# Refining a minibinder against shrimp ADP-ribosylation factor 4-like

The target is ADP-ribosylation factor 4-like from Penaeus.

Target sequence: MGITLSHVWNRIFDRKKHRNIIMVGLSGAGKKTILNRLKFRGTYKTETKFGLDVTTVECLYFTFNAFDVGLEESPIVLRGSLAQGVDAVIYVVDAADGDRMQMAREELEAVLEIVNNPTTPLLVMVNKHDHHRALLVSEVIQALHMTQQARPWHVEGICASNLNGVYEGFDWLFEALE

Starting minibinder: MDEEEEKKIEKVARQFKRLYRKYKKRAKKNGKPTNYSEFLDLYGDKIKIDEDDPDWEWIWFQGALMMIAEERLERRKQ

Predicted starting complex, target first:
Amino acid sequence: MGITLSHVWNRIFDRKKHRNIIMVGLSGAGKKTILNRLKFRGTYKTETKFGLDVTTVECLYFTFNAFDVGLEESPIVLRGSLAQGVDAVIYVVDAADGDRMQMAREELEAVLEIVNNPTTPLLVMVNKHDHHRALLVSEVIQALHMTQQARPWHVEGICASNLNGVYEGFDWLFEALE
Amino acid sequence: MDEEEEKKIEKVARQFKRLYRKYKKRAKKNGKPTNYSEFLDLYGDKIKIDEDDPDWEWIWFQGALMMIAEERLERRKQ
Repeated sequence: MGITLSHVWNRIFDRKKHRNIIMVGLSGAGKKTILNRLKFRGTYKTETKFGLDVTTVECLYFTFNAFDVGLEESPIVLRGSLAQGVDAVIYVVDAADGDRMQMAREELEAVLEIVNNPTTPLLVMVNKHDHHRALLVSEVIQALHMTQQARPWHVEGICASNLNGVYEGFDWLFEALE
Repeated sequence: MDEEEEKKIEKVARQFKRLYRKYKKRAKKNGKPTNYSEFLDLYGDKIKIDEDDPDWEWIWFQGALMMIAEERLERRKQ
């Protein structure tokens, strides 16, 4: 018996609603590169909401909303954008940009405070993992204080330009969203 | 999504599933762990898909995600 979309979907997700996944990270971390490499047809919208450009990408089972945070108005803007709830957070960090790791941690903490649901899974994508100046995944875990997270979390080294590691991240995420 | 798109995605996912089984067998024989990114690099071009369809890349991507979801379910049962 072959696999069907209805069979897979019913066993993993409630068919009544798409999951809302936000993708956040400092500007230039690789969010749009990841989304562009996933080859979305006609569903790649960028809208300005509450002063932020939000890129919305629809997949078969998910809606991704990608935007930059990290400004003082971020709590108000994020709350407006997240009015319908967040099923998971993907945080993208540039491993080769060690100088901004404290800023990345602060942005992540602010986002998680607004999401304000201790069970919402957090996937950290460590982009440019193969760069010669890149921090190790273990170093990013330390810099982002990931071991202090009570929520489900996972950190995966990726390369946004070729999607190396991204599918491993999705594999974890599917389990966390069960 | 209409039924025709769903059927196209299912055809791609079945191909991914067959290829992934071959990949897992080879990895086990060589004592190596499996990795989706490596699998897609080695086997992604072997998917037979109508490239005249303007949505073929999206269909390919959805098929890959469907295969990953199915592999998740199989691991859960074990």

All structures and binding outcomes here come from computation, not measurement.

## Trial 1

The pair p.Ala69Met + p.Arg72Met, in the binder's third helix, is predicted to strengthen binding. The starting design has no reliable pose, but now Met69 rests on target Tyr61, Phe62 and Phe174, and Met72 on Phe174, Glu175 and Glu178. Flexible, nonpolar methionines plausibly suit this aromatic patch. The variant becomes the parent sequence, the basis for subsequent replacements and comparisons.

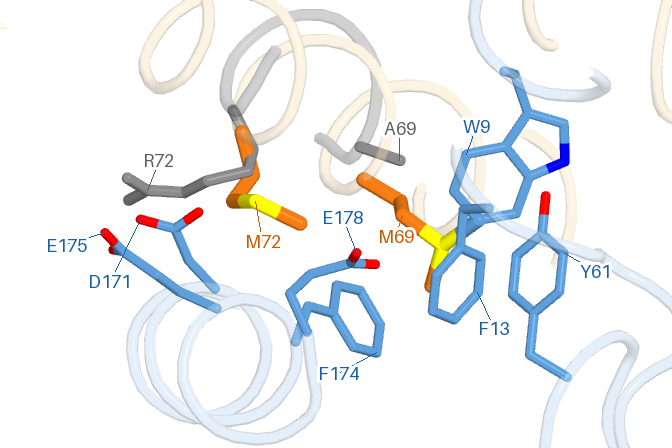
Binder replacements p.Ala69Met + p.Arg72Met near target Tyr61 and Phe174, with old side chains gray, new ones orange and target residues blue. In every panel, a dashed line is a polar contact in that particular model; some don't hold up in repeat predictions, and the text doesn't count them.

## Trial 2

With p.Arg76Lys, near the end of the third helix, the design is a better predicted binder. Arginine only grazes target Glu175 and Glu178, whereas lysine lies against both and forms a salt bridge with Glu178. Since the charge is unchanged, fit probably matters. Elsewhere, binder Leu73 reaches target Ile12, and binder Gln62 leaves target Cys59. Lys76 is kept.

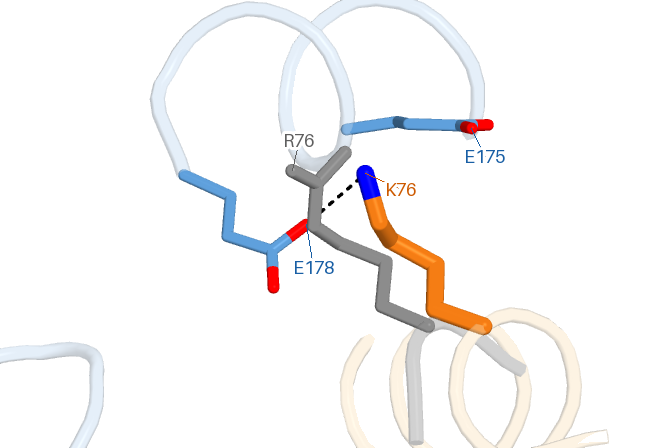
Binder replacement p.Arg76Lys beside target Glu175 and Glu178.

## Trial 3

Together, p.Tyr36Asn + p.Glu57Gln are expected to reduce affinity sharply. In the parent sequence, second-helix Tyr36 packs against target Asp171 and hydrogen-bonds through its backbone to Glu168, while third-helix Glu57 makes a salt bridge with target Lys39. The variant has no dependable pose. Losing the ring, the charge or both could be responsible, and neither replacement is kept.

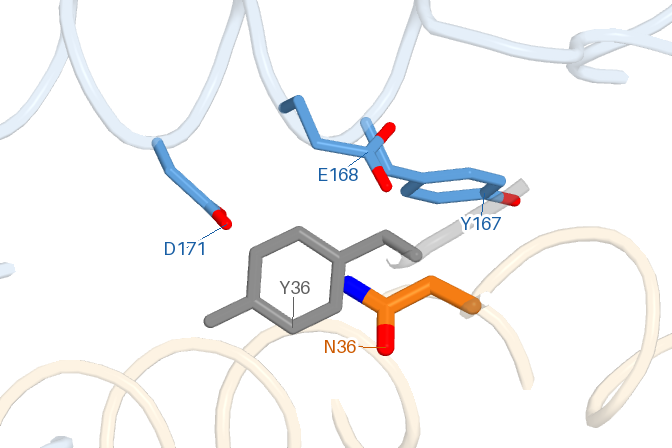
Binder replacement p.Tyr36Asn near target Tyr167, Glu168 and Asp171.

## Trial 4

The combination p.Arg21His + p.Asn35Arg + p.Glu51Lys is predicted to strengthen binding greatly. In the loop before the second helix, Asn35 merely touches target Glu168; arginine adds a salt bridge to it. Positions 21 and 51 make no lasting target contact before or after. Binder Met66 also gains target Val8, and Met69 and Met72 gain Ile12. The new charge pair is a likely contributor, though it is not tested alone. All three replacements join the parent sequence.

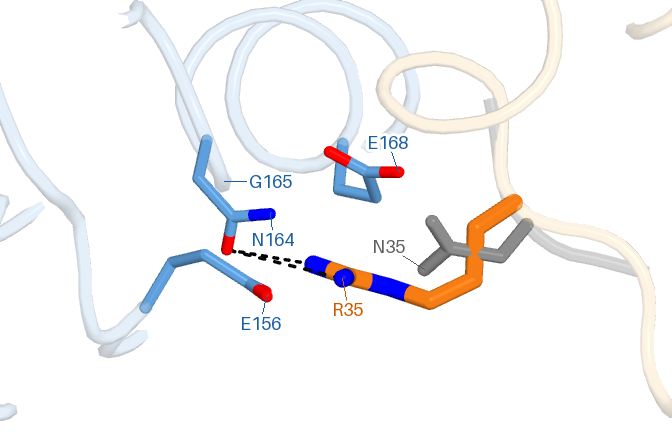
Binder replacement p.Asn35Arg near target Glu156 and Glu168.

## Trial 5

Predicted binding is essentially unchanged by p.Arg14Lys, in the first helix. Neither side chain holds a contact with the target, and both are positive. Binder Trp58 slips off target Arg41, and Met72 off Ile12, suggesting that these contacts are dispensable. Arg14 stays.

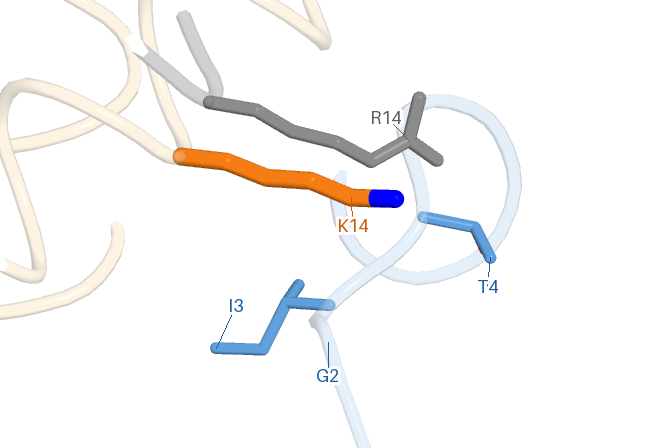
Binder replacement p.Arg14Lys with target Gly2, Ile3 and Thr4.

## Trial 6

On its own, p.Met72Arg makes a far poorer predicted binder. Methionine lies against target Ile12, Phe174, Glu175 and Glu178. Arginine gives up all but Glu175, while forming salt bridges with Asp171 and Glu175 and a hydrogen bond to the Asp171 backbone. Nearby, binder Arg75 loses its own bridge to Glu175. Despite the surrounding acids, this site appears to prefer a nonpolar side chain, perhaps because a charged group is costly to strip of water. Met72 remains.

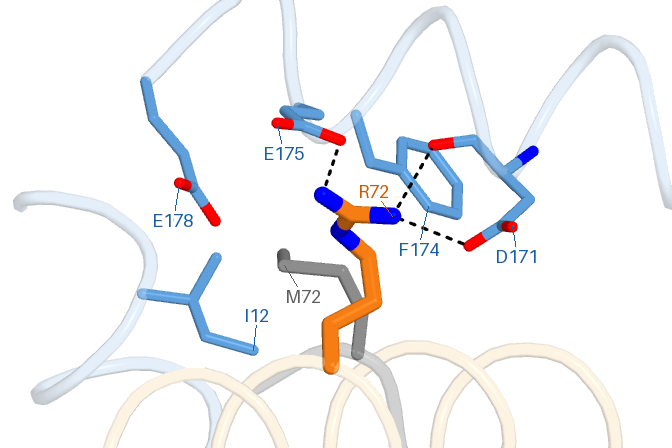
Binder replacement p.Met72Arg among target Ile12, Asp171, Phe174 and Glu175.

## Trial 7

A large loss of affinity is expected from p.Met69Leu + p.Met72Arg + p.Leu73Glu, all in the third helix. Leu69 keeps target Ile12 and Phe174 but exchanges Val8 and Tyr61 for Phe13. Glu73 loses leucine's contacts with target Val8 and Arg11 and sits unfavorably near the negative Glu178. Arg72 retains Phe174 and pairs with Glu178, but Arg75 again loses Glu175. Because Arg72 alone is so damaging, the other replacements cannot be judged. The parent sequence stands.

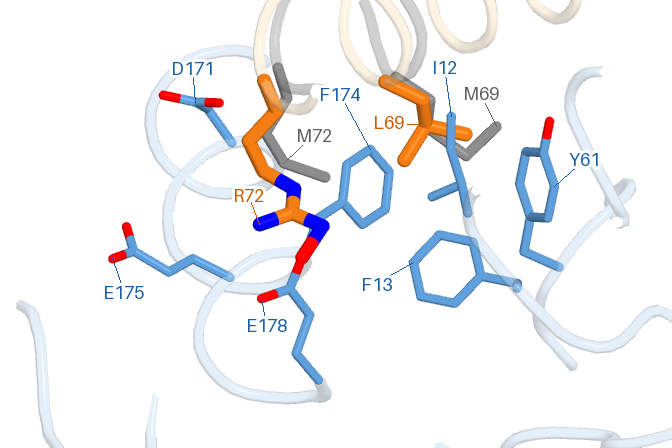
Binder replacements p.Met69Leu + p.Met72Arg near target Ile12, Tyr61 and Phe174.

## Trial 8

Combining p.Met72Arg + p.Lys77Arg is predicted to weaken binding substantially. Near the binder's C-terminus, Lys77 sits close to the similarly charged target Arg11, whereas Arg77 has no stable contact. Any relief of repulsion is evidently insufficient. Arg72 touches target Phe174 and bridges to Glu178, but the contacts of Met66 with Val8 and Arg75 with Glu175 disappear. Both replacements are dropped.

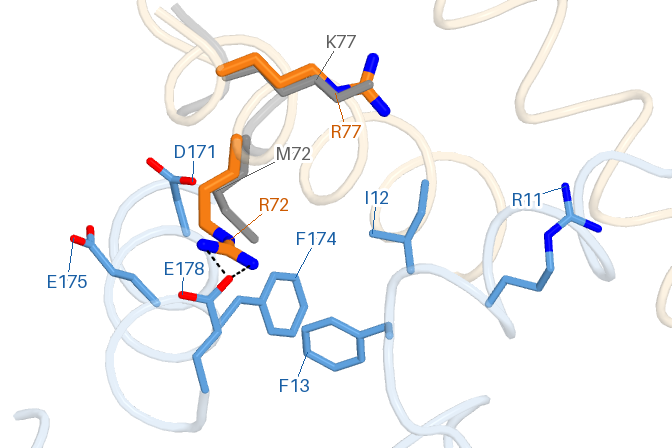
Binder replacements p.Met72Arg + p.Lys77Arg near target Arg11, Phe174 and Glu178.

## Trial 9

The variant p.Arg35Asn + p.Met72His is a much poorer predicted binder. Asn35 offers target Glu168 a hydrogen bond in place of a salt bridge. His72 hydrogen-bonds to target Glu175 and Glu178 but abandons Ile12 and Phe174, and Arg75 loses Glu175. The result fits a preference for charge at 35 and nonpolar packing at 72, without separating the two. Neither is adopted.

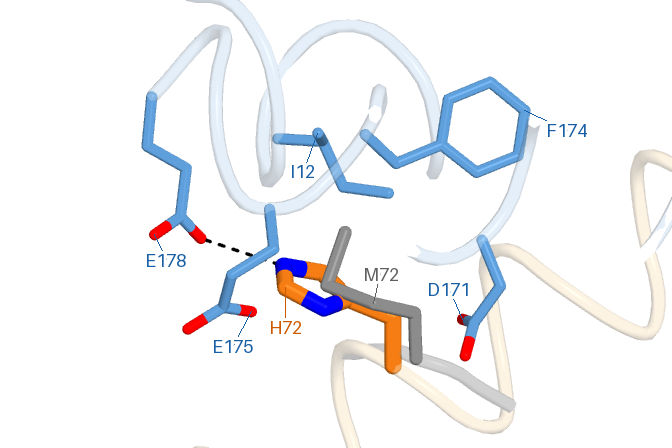
Binder replacement p.Met72His near target Phe174, Glu175 and Glu178.

## Trial 10

Introducing p.Ser37Trp + p.Leu40Tyr + p.Glu70Met is expected to reduce affinity considerably. In the second helix, little Ser37 hydrogen-bonds to target Glu168 and the backbone of Leu163 and Gly165. Tryptophan keeps only the packing against Asn164. Tyr40 touches target Tyr167 as leucine does, while third-helix Met70 settles on Leu5 and Val8, where glutamate makes only glancing contact with the target. Binder Tyr36 gains contacts, but Leu73 loses Ile12. Dismantling the serine's hydrogen bonds is a plausible cause, though unproven. The variant is discarded.

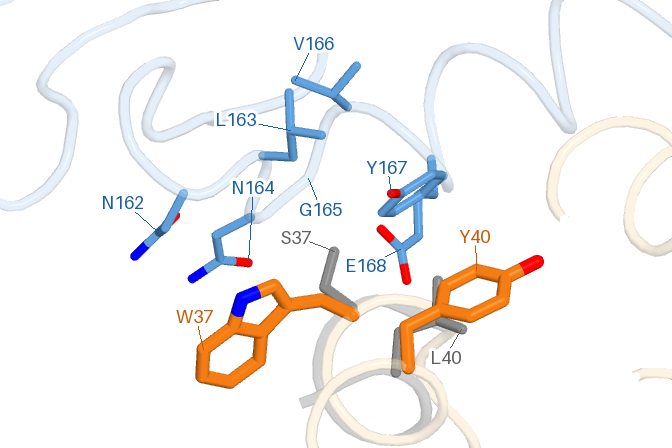
Binder replacements p.Ser37Trp + p.Leu40Tyr near target Asn164, Gly165, Tyr167 and Glu168.

## Trial 11

Binding is predicted to weaken greatly with p.Arg35Tyr + p.Gln62Val, and no trustworthy pose emerges. Tyrosine cannot reproduce the salt bridge from Arg35 to target Glu168. In the third helix, Gln62 leans on target Leu60, which the shorter, branched valine may struggle to reach. Either could matter, and the parent sequence is retained.

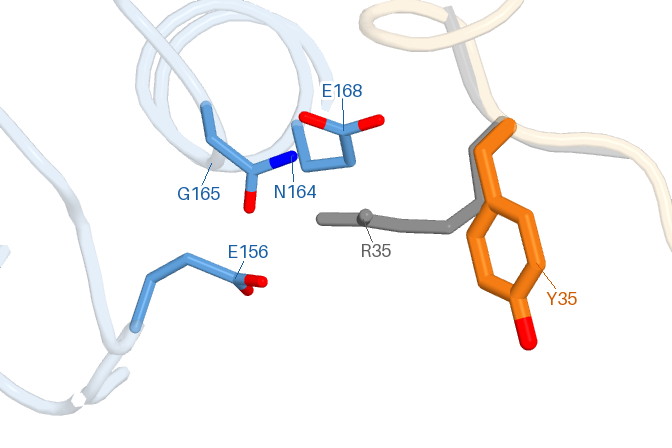
Binder replacement p.Arg35Tyr near target Glu156 and Glu168, with the variant overlaid on the parent sequence's pose.

## Trial 12

The replacements p.Met1Phe + p.Arg35Trp give a markedly poorer predicted binder. The binder's N-terminal Met1 rests on target Leu60, whereas phenylalanine only brushes Leu5, Trp9 and Arg41. Binder Glu10 also leaves target Leu5. Trp35 still touches Glu168 but cannot form a salt bridge, again suggesting that bulk is no substitute for charge there, although position 1 may share the blame. Neither is carried forward.

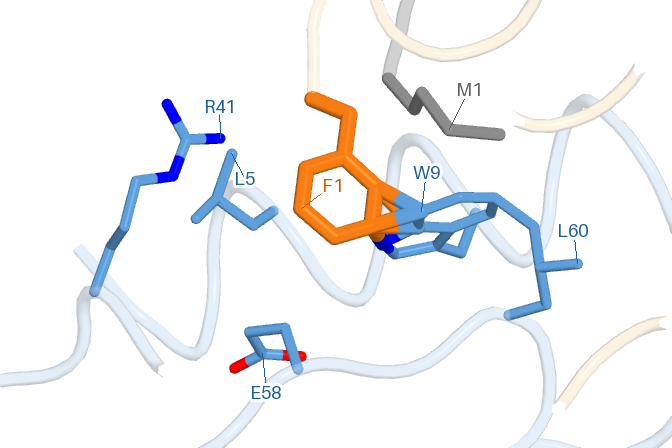
Binder replacement p.Met1Phe near target Leu5, Trp9, Arg41 and Leu60.

## Trial 13

In the third helix, p.Trp58Gly + p.Gln62Glu are expected to enhance affinity. Trp58 lies on target Phe40 and Arg41; glycine only skims Lys39 and Phe40. Glu62 keeps glutamine's contact with target Leu60, adds Phe40 and Cys59, and hydrogen-bonds to the Leu60 backbone. Binder Asp55 and Ile59 now meet Phe40 too. Asp55 and Glu5 lose their salt bridges to target Arg41, though Asp55 bonds to its backbone instead. Removing the large ring may let this target loop settle closer, but the credit cannot be divided. Both replacements enter the parent sequence.

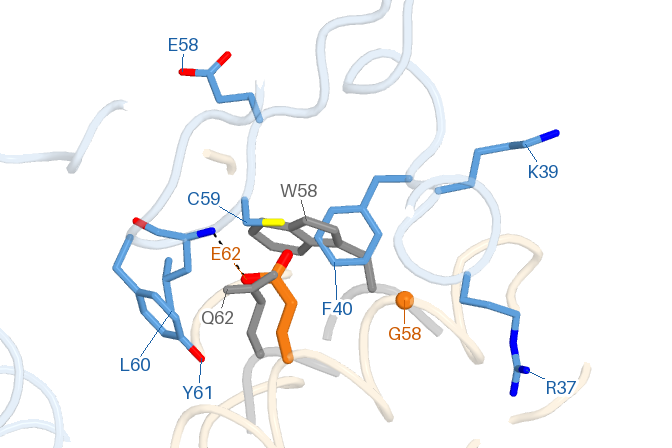
Binder replacements p.Trp58Gly + p.Gln62Glu near target Lys39, Phe40, Cys59 and Leu60.

## Trial 14

The set p.Asp2Ser + p.Glu10His + p.Met72Arg is predicted to weaken binding severely. Position 2 has no persistent contact either way, and first-helix position 10 only grazes the target's N-terminal region. Arg72 preserves methionine's packing partners and adds a bridge to target Glu178. Binder Tyr36 and Ala64 gain target Tyr167, and Glu57 pairs with Arg37, while Ser37 loses Asn164 and Arg75 loses Glu175. These shifts alone explain little; trial 6 points to Arg72. The set is rejected.

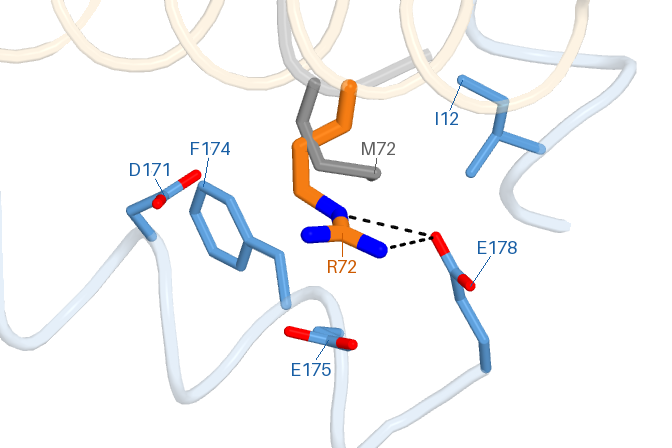
Binder replacement p.Met72Arg near target Phe174, Glu175 and Glu178.

## Trial 15

With p.Glu10His + p.Met72Arg, affinity is expected to fall steeply. His10, like glutamate, scarcely reaches target Leu5. Arg72 keeps Phe174 and bridges to Glu175 and Glu178. Binder Gly58 and Ala64 gain contacts, but Ile9, Phe61 and Met69 lose target Leu60, Leu163 and Tyr61, respectively. The Arg75 bridge is not lost here, so its disruption cannot explain every Arg72 result; a poor fit for the charged side chain is the more consistent inference. The parent sequence is unchanged.

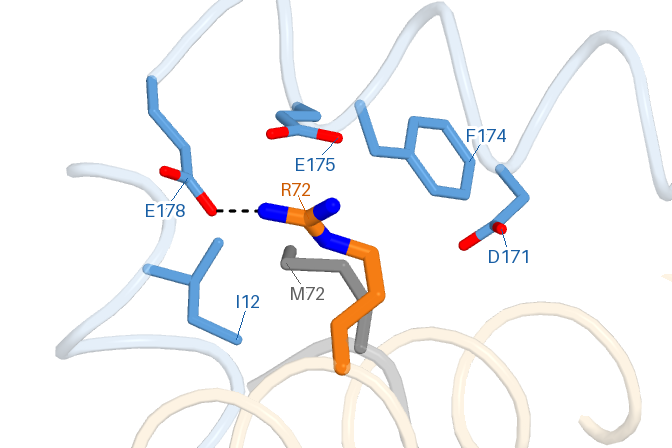
Binder replacement p.Met72Arg among target Asp171, Phe174, Glu175 and Glu178.

## What the target wants

The best design, from trial 13, is a far better predicted binder than the start and has a confidently modelled interface. It carries p.Arg21His + p.Asn35Arg + p.Glu51Lys + p.Trp58Gly + p.Gln62Glu + p.Ala69Met + p.Arg72Met + p.Arg76Lys.

Final sequence: MDEEEEKKIEKVARQFKRLYHKYKKRAKKNGKPTRYSEFLDLYGDKIKIDKDDPDWEGIWFEGALMMIMEEMLERKKQ

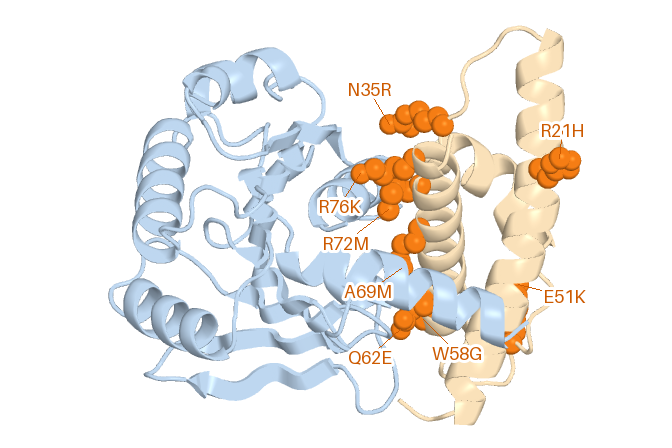
The final complex, with the target pale blue, the binder pale orange and side chains that differ from the start as orange spheres.

The predictions favor a nonpolar face on the binder's third helix. Phe61, Leu65, Ile68, Met69, Met72 and Leu73 together cover target Ile12, Tyr61, Tyr167, Phe170 and Phe174. Methionine at 72 has the most direct support.

Positive charges are favored around that core: binder Arg35 pairs with target Glu156 and Glu168, Arg75 with Asp171 and Glu175, and Lys76 with Glu178. The models also favor retaining aromatic Tyr36 and small, hydrogen-bonding Ser37, and combining Gly58 with Glu62 near target Phe40 and Leu60.

Above all, the predictions argue against arginine at binder position 72, however attractive its salt bridges look. With less certainty, since these were tried only in combination, they also disfavor histidine there, uncharged residues at 35, bulk at 37 and an acid at 73.